Designing a minibinder for a Pseudomonas acyl carrier protein

Target, acyl carrier protein from the Pseudomonas syringae group: MSIEIVDYGVIDFIVKEIDGLNGFDKRAFETFSLASDVQNDLDVDGHDAFELMEHLFEYYEVDFEGYDHFRYFKPESFDIYNLFRPKHRRGQTPIYIGMLHEAVRDKVWDQKKLEARTWPSTPLYSHKSQIPLQGFDVRSK

Starting binder: SNMTEDELVDEVMKSKEKTMFFLLVVLNYLERYPTSSKELKEIHSVVKKIAKRLAEQNGEFEEIYREAVSVGPEEVKEVIRKLLKLLKKVN

Structure prediction before any mutation:
């Protein structure tokens, strides 16, 4: 990975998508990094995982032919409606924010390339005000 | 809340890209896991509806739609592959 440039347009997009699907925990912004595990750290799985990946790939025109959804988001059993139900399982191959970021930059999901890399744990946002989320934030409620 | 079959098809057909992604994910599942008769029937029913709507929008899908209707659920993978191949070519 190039350490010079993080595309915050992509990061902001991902954060907004996760917030719309499952709620992004603004209180944990200090640990949010390219090394964040989409499923285990951000609680994106099941239908939310399907929607996140679909929205990302469609918006950024990423070639997803090589993407293996069930490598990362394995269901306990298959029902075509499970793609639209609450998540079940953990312990699959980890999928990191850095992988999403680089797939967008590459315009293709290349599993071998993305999984061979390590991602920095440097916080992506240094202040809460940098998080691109709006809404009914009643703070300390 | 319960999503009906028509609601699922409406959702996955919001765009060509979402249709393709859904079909790919279903195909990936069918290639990885043994699938029950019940699951195959459900997938086949959804795939037929997708193929029907594609054929209504673009006559190039008519032959695949007729195939989808004519085959049993156990043959749904080949229908999905054909849909994906043609979807990649159109537009």
């Amino acid at each position: 990975m190039s350490i010079e440039i993080v595309d915050y347009g992509v990061i902001d997009f991902i954060v907004k998508e996760i917030d719309g699907l499952n709620g992004f925990d603004k209180r944990a912004f200090e640990t949010f990094s390219l090394a964040s595990d989409v499923q285990n750290d951000l609680d994106v799985d099941g239908h939310d995982a399907f929607e996140l990946m679909e929205h990302l790939f469609e918006y950024y025109e990423v070639d997803f032919e090589g993407y293996d959804h069930f490598r990362y988001f394995k269901p306990e059993s298959f029902d075509i409606y499970n793609l639209f139900r609450p998540k079940h399982r953990r312990g699959q191959t980890p999928i990191y924010i850095g992988m999403l970021h680089e797939a967008v930059r590459d315009k293709v999901w290349d599993q071998k390339k993305l999984e061979a890399r390590t991602w920095p744990s440097t916080p992506l946002y240094s202040h809460k005000s940098q998080i691109p989320l709006q809404g009914f934030d009643v703070r300390s409620k | 809340s319960n999503m009906t079959e028509d609601e699922l098809v409406d959702e996955v057909m919001k765009s060509k890209e979402k249709t393709m992604f859904f079909l790919l994910v279903v195909l990936n599942y069918l290639e990885r896991y043994p699938t029950s008769s019940k699951e195959l029937k459900e997938i086949h029913s959804v795939v037929k509806k997708i193929a029907k709507r594609l054929a209504e929008q673009n006559g190039e899908f008519e032959e695949i739609y007729r195939e989808a209707v004519s085959v049993g659920p156990e043959e749904v993978k080949e229908v999905i592959r054909k849909l994906l191949k043609l979807l990649k070519k159109v537009n």

All structures and outcomes here are computed predictions, with no measured affinities behind them.

The starting binder is the first working design, and its V46 rests against target I80. Is V46I harmful or helpful to the complex? Harmful, by prediction. The design has no reliable pose, so its contacts are unknown, but there may be little room for an extra carbon.

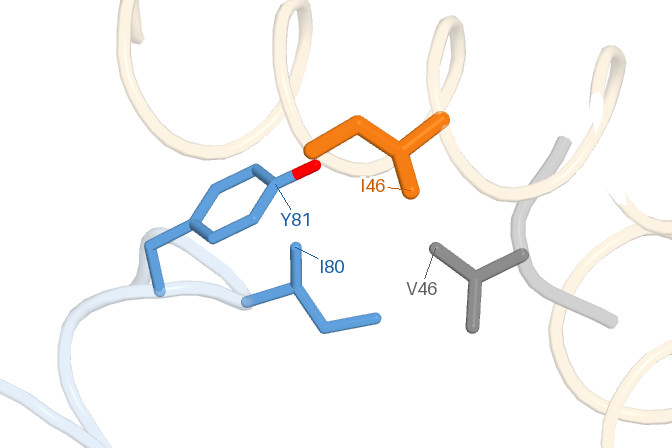
V46I is overlaid on the earlier pose near target I80 and Y81, with the old side chain gray, the new one orange and target residues blue. Throughout, dashed lines are the polar contacts of just the one model drawn; the text goes by what most predictions agree on, which may be fewer bonds.

Binder F21 lies among target F50, M53, E54, F57, F64 and Y67. How would a version differing only by F21R compare in affinity? Its predicted affinity is lower. No convincing pose emerges, and a charged side chain probably suits this largely aromatic pocket poorly.

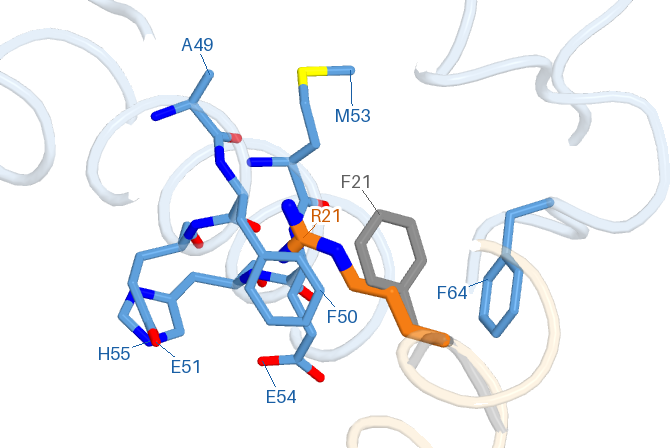
F21R is overlaid on the earlier pose near target F50, M53, E54 and F64.

Besides F21 in its pocket, binder F22 touches target F50, I80 and L83, binder I43 touches I80, and binder E39 grazes F78 and D79. True or false: F21V/F22Y/E39R/I43K weakens binding? True, predicted binding is far weaker. The pose is uncertain. Three hydrophobic contact residues become smaller or more polar, though none can be blamed individually.

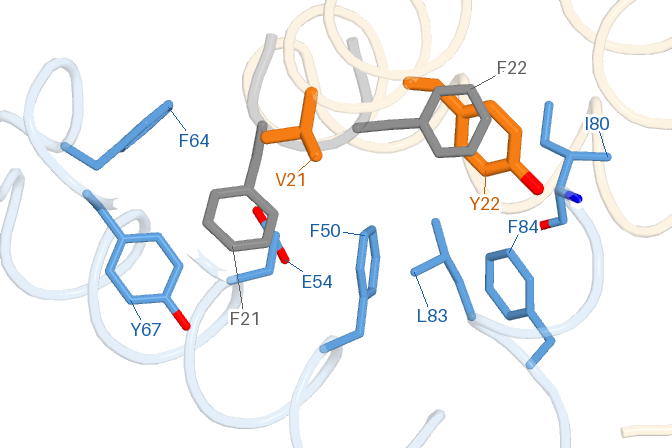
F21V and F22Y are overlaid on the earlier pose near target F50, F64, I80 and L83.

Binder N28 only brushes target Y67, D68 and H69. Does N28F harm or help? It is predicted to harm, leaving no dependable pose. A rigid ring that cannot form ordinary hydrogen bonds may be a poor partner for this stretch of the target.

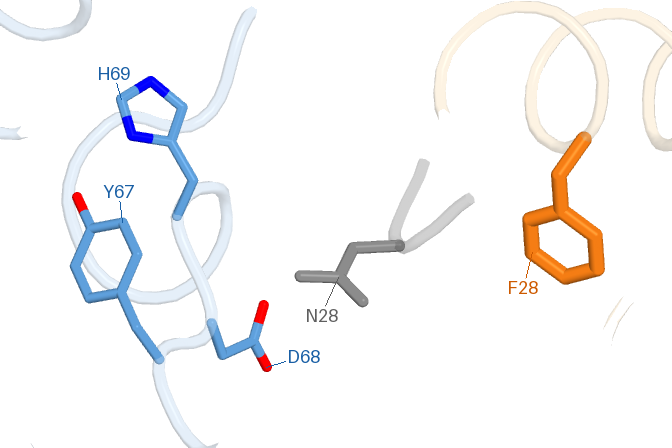
N28F is overlaid on the earlier pose near target Y67, D68 and H69.

Suppose the only substitution is F21Y, in the pocket around target F50 and F64. How would affinity compare? Predicted affinity is roughly unchanged, and F21 stays. The tyrosine keeps every pocket partner except M53, suggesting that the ring matters and a hydroxyl is tolerated.

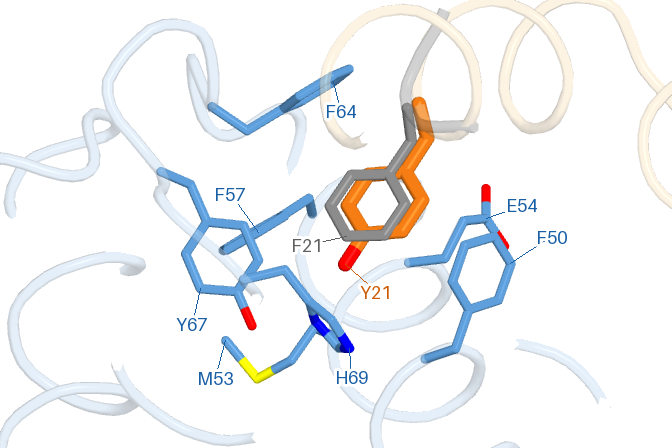
F21Y is shown with target F50, M53, E54, F57, F64 and Y67.

Binder L8 touches target Y81 and F84, binder E17 meets E58, and binder L24 lies on F64 and E65. Binder Y29 contacts target F70, P75 and F78, hydrogen bonding to the F78 backbone. True or false: L8I/E17L/L24V/Y29F makes a weaker binder? True, and the predicted loss is large. Without a trustworthy pose the cause is unclear, although a shorter residue 24 and the missing tyrosine hydroxyl are candidates.

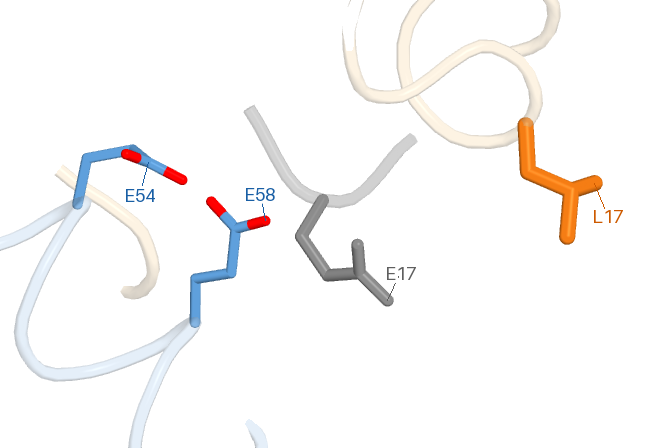
E17L is overlaid on the earlier pose near target E54 and E58.

Binder N28 still makes only glancing contact with target Y67, D68 and H69. Is N28R harmful or helpful? Very helpful in the prediction, and this becomes the working design. Arginine forms a salt bridge with target E65 and a hydrogen bond to its backbone. A long hydrogen-bond donor apparently anchors a loop that asparagine scarcely reaches.

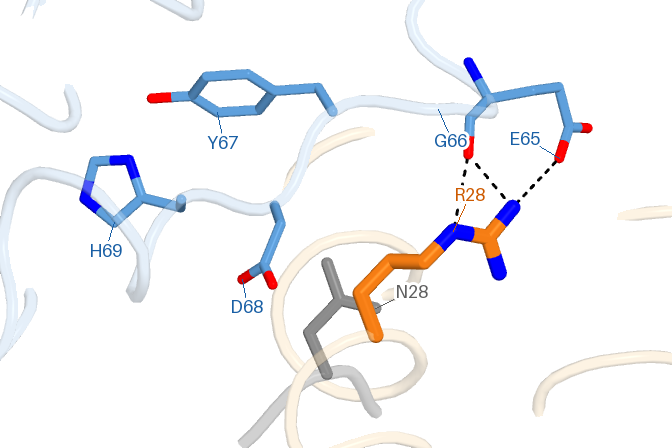
N28R is shown with target E65, G66, Y67, D68 and H69.

In the new working design, binder S15 hardly touches target E58. What would S15A do to affinity? Computed affinity is comparable, and serine is kept. Alanine has no steady target contact, so the serine probably contributes little in this background.

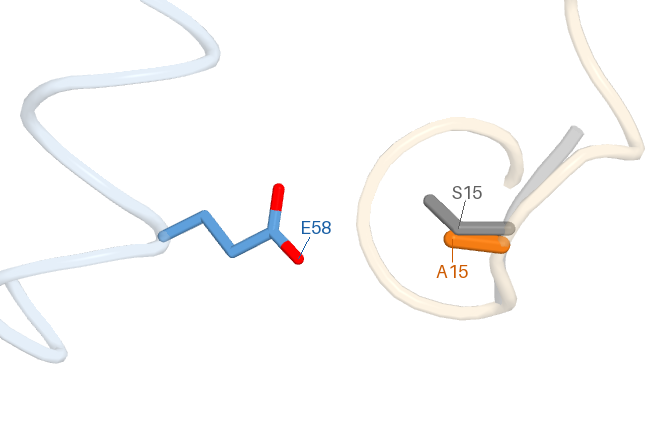
S15A is shown with target E58.

Binder E5 grazes target Y81, binder E11 touches F84 near the like-charged E51, and binder K88 forms a salt bridge with E65. Binder S37 has no steady partner. True or false: E5I/E11R/S37K/K88R weakens binding? False, predicted binding is stronger, and all four substitutions enter the working design. Binder R11 hydrogen bonds to the target Y81 backbone, and binder R88 pairs with both D63 and E65. Binder I5 still only grazes the target, and K37 stays clear. More positive charge plausibly suits this acidic surface, but the credit cannot be divided.

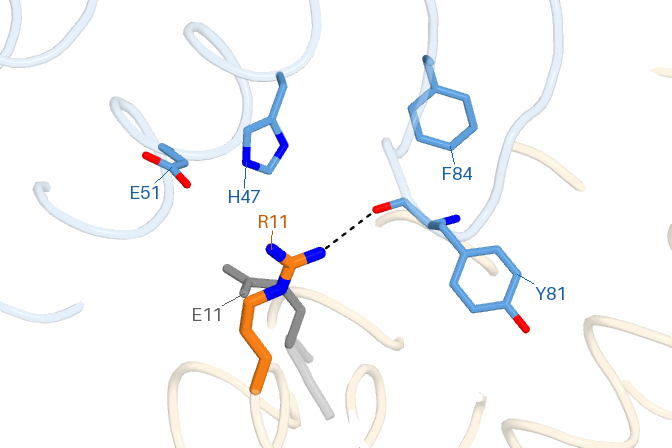
E11R is shown with target H47, E51, Y81 and F84.

Binder R28 now hydrogen bonds to the backbone of target E65 and Y67 and leans on D68 and F70. Does R28Q harm or help? Neither, as the predicted effect is roughly neutral, and R28 remains. Glutamine bonds to the backbone of target Y67 and H69 and still touches F70. Reaching the backbone may therefore matter more here than carrying a charge.

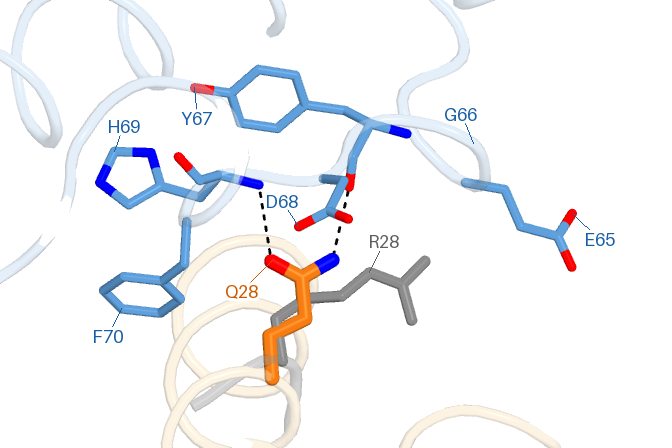
R28Q is shown with target E65, Y67, D68, H69 and F70.

Binder F22 contacts target I80 and L83, binder L24 contacts F64 and E65, and binder E39 touches F78, while binder E42 has no steady contact. How would F22Y/L24V/E39D/E42D compare with the working design? Its predicted affinity is much lower. The pose shifts, with binder Y22 hydrogen bonding to target E51, binder V24 touching only F64, and binder D39 pairing with K87. The new polar bonds seem not to repay the lost packing, including that of binder L8 on target I80 and Y81.

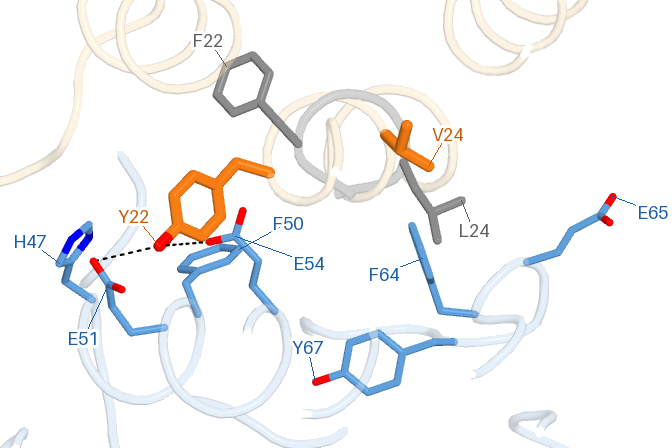
F22Y and L24V are shown with target H47, F50, E51, F64 and E65.

Binder I5 brushes target Y81, binder R28 holds the E65 and Y67 backbone, binder Y33 rests on F70 and P75, and binder E39 touches F78. True or false: I5V/R28L/Y33W/E39K weakens binding? True, with a large predicted drop. Binder V5 and W33 keep the same partners, and binder K39 bonds to the target F78 backbone. Leucine at 28 preserves packing but loses both hydrogen bonds, a plausible cause that this design does not isolate.

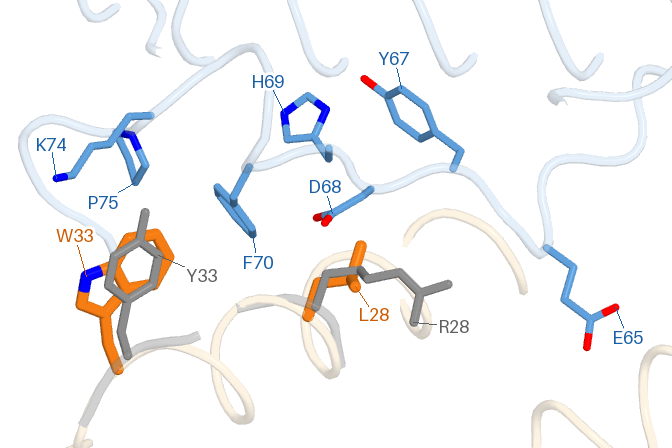
R28L and Y33W are shown with target E65, Y67, D68, F70 and P75.

Binder M3 touches target Y81, binder L8 touches I80 and Y81, and binder Y29 lies on F70, P75 and F78, next to R28 and its two backbone bonds. Is M3H/L8R/R28K/Y29R harmful or helpful? It is modelled as harmful. Binder H3 loses steady contact, R8 moves to target L83, and R29 gives up target P75. Binder K28 keeps only the bond to target E65. Added positive charge probably cannot replace well-fitted hydrophobic contacts.

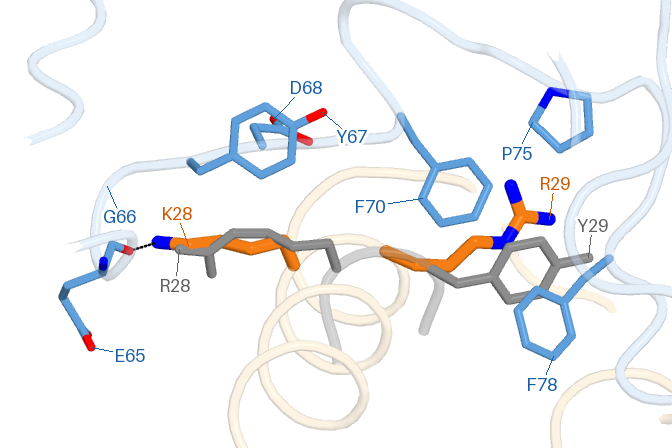
R28K and Y29R are shown with target E65, Y67, F70, P75 and F78.

Binder Y33 sits in a loop, against target F70 and P75. With Y33N alone, how would affinity compare? Predicted affinity is far lower. Asparagine makes no steady contact, which suggests that a large ring is needed to cover this patch.

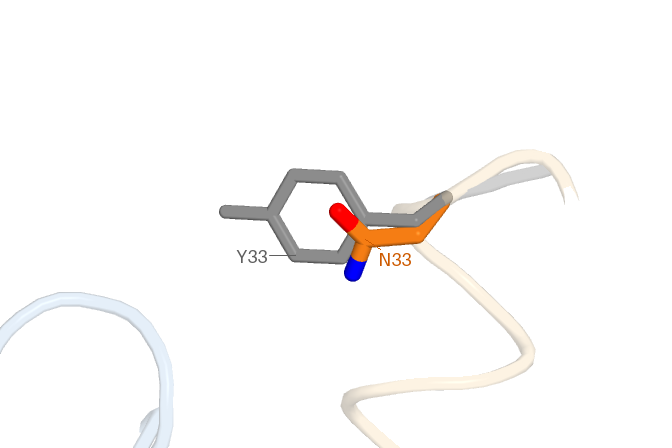
Y33N is shown with the earlier binder laid onto the new pose and no target residue near enough to draw.

Binder E17 presses against target E58, another negative residue. True or false: E17A makes a weaker binder? False, it is predicted to bind more strongly and joins the working design. Alanine still touches target E58, so the likely benefit is relief of charge repulsion.

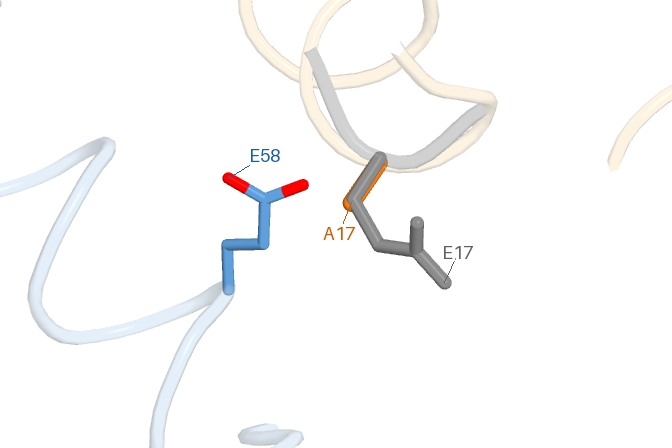
E17A is shown with target E58.

Binder L24 lies against target F64 and E65. Does L24W harm or help? The prediction shows considerable harm. Tryptophan keeps both partners and adds a hydrogen bond to the target F64 backbone. However, binder R32 loses target F70, binder Y33 loses P75, and binder R88 loses its salt bridge to D63. The bulky ring may unsettle the surrounding fit.

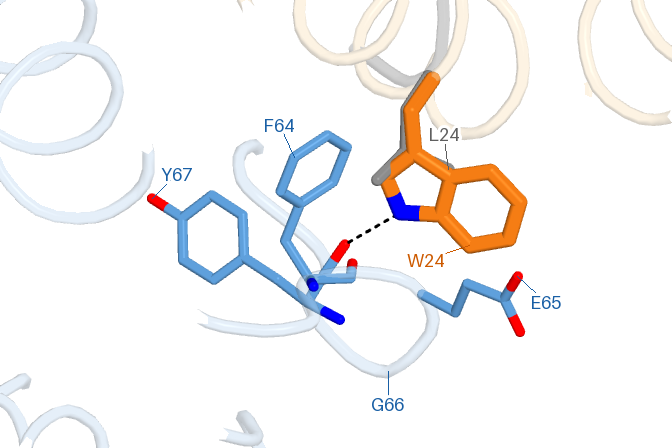
L24W is shown with target F64, E65, G66 and Y67.

Binder L8 contacts target I80 and Y81, binder F21 fills the aromatic pocket, binder L24 meets F64 and E65, and binder Y29 covers F70, P75 and F78. How would L8Y/F21I/L24V/Y29Q compare? Computed affinity is much lower, and the pose is unreliable. Losing the rings at 21 and 29 is a reasonable suspect, though four packing residues change together.

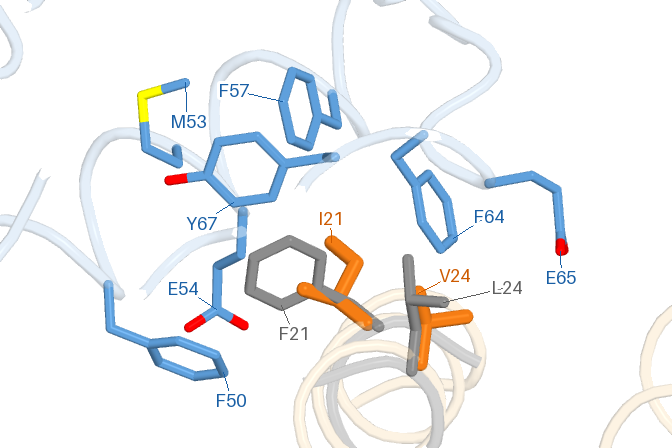
F21I and L24V are shown with target F50, M53, F57, F64 and E65.

Binder F22 touches target F50, I80 and L83, and binder Y33 touches F70 and P75. Binder V46 rests on target I80, which binder E42 only skims. True or false: F22W/Y33R/E42K/V46I weakens binding? True, predicted binding is far weaker, with no credible pose. V46I is unfavorable alone in the starting binder, and crowding at 22 or losing the ring at 33 could add to the cost.

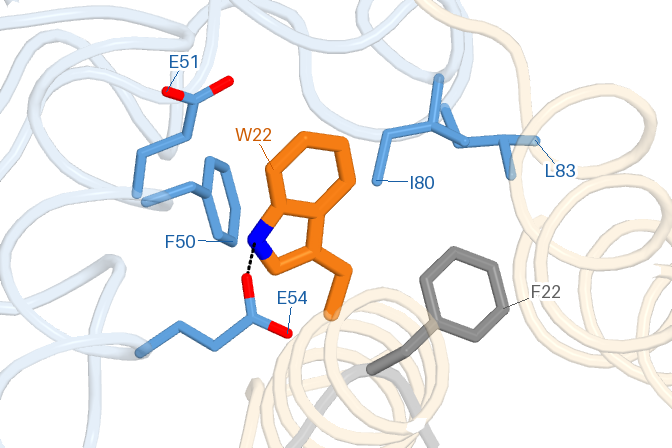
F22W is shown with target F50, E51, E54, I80 and L83.

Binder K18 packs against target E54 and E58 and forms salt bridges with both. Is K18R harmful or helpful? Neither, according to the prediction, so lysine stays. Arginine touches both glutamates but bridges only to E58. Either positive side chain seems adequate.

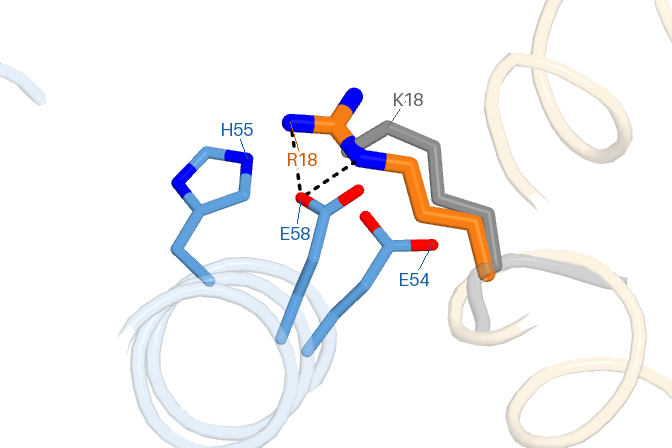
K18R is shown with target E54, H55 and E58.

The best design carries E5I/E11R/E17A/N28R/S37K/K88R. It has a confidently modelled interface and is predicted to bind far better than the starting binder.

Final binder: SNMTIDELVDRVMKSKAKTMFFLLVVLRYLERYPTSKKELKEIHSVVKKIAKRLAEQNGEFEEIYREAVSVGPEEVKEVIRKLLKLLRKVN

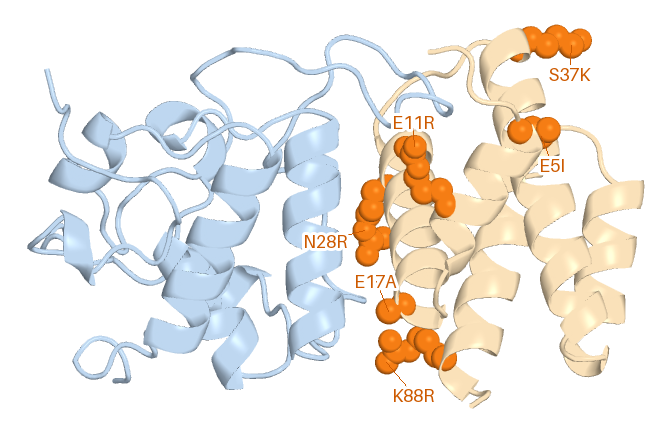
The final complex has the target in pale blue, the binder in pale orange and side chains that differ from the start as orange spheres.

The predictions favor a hydrophobic center with well-placed polar partners around it. Binder position 21 prefers phenylalanine or tyrosine in the pocket formed around target F50, F57, F64 and Y67, and position 33 appears to need a ring against target F70 and P75. Binder F22, V25 and Y29 also carry the modelled interface, though none is tested alone. Moderate hydrophobic side chains suit binder 24, beside target F64, and binder 46, beside target I80.

At binder 28, the predictions favor arginine or glutamine, which reach the backbone of the target loop around E65 and Y67. Facing target E54 and E58, they favor lysine or arginine at binder 18 and alanine over glutamate at 17. Arginines at binder 11 and 88 are supported only as part of a group. The changes to avoid are a charge at 21, phenylalanine at 28, a small polar residue at 33 and extra bulk at 24 or 46.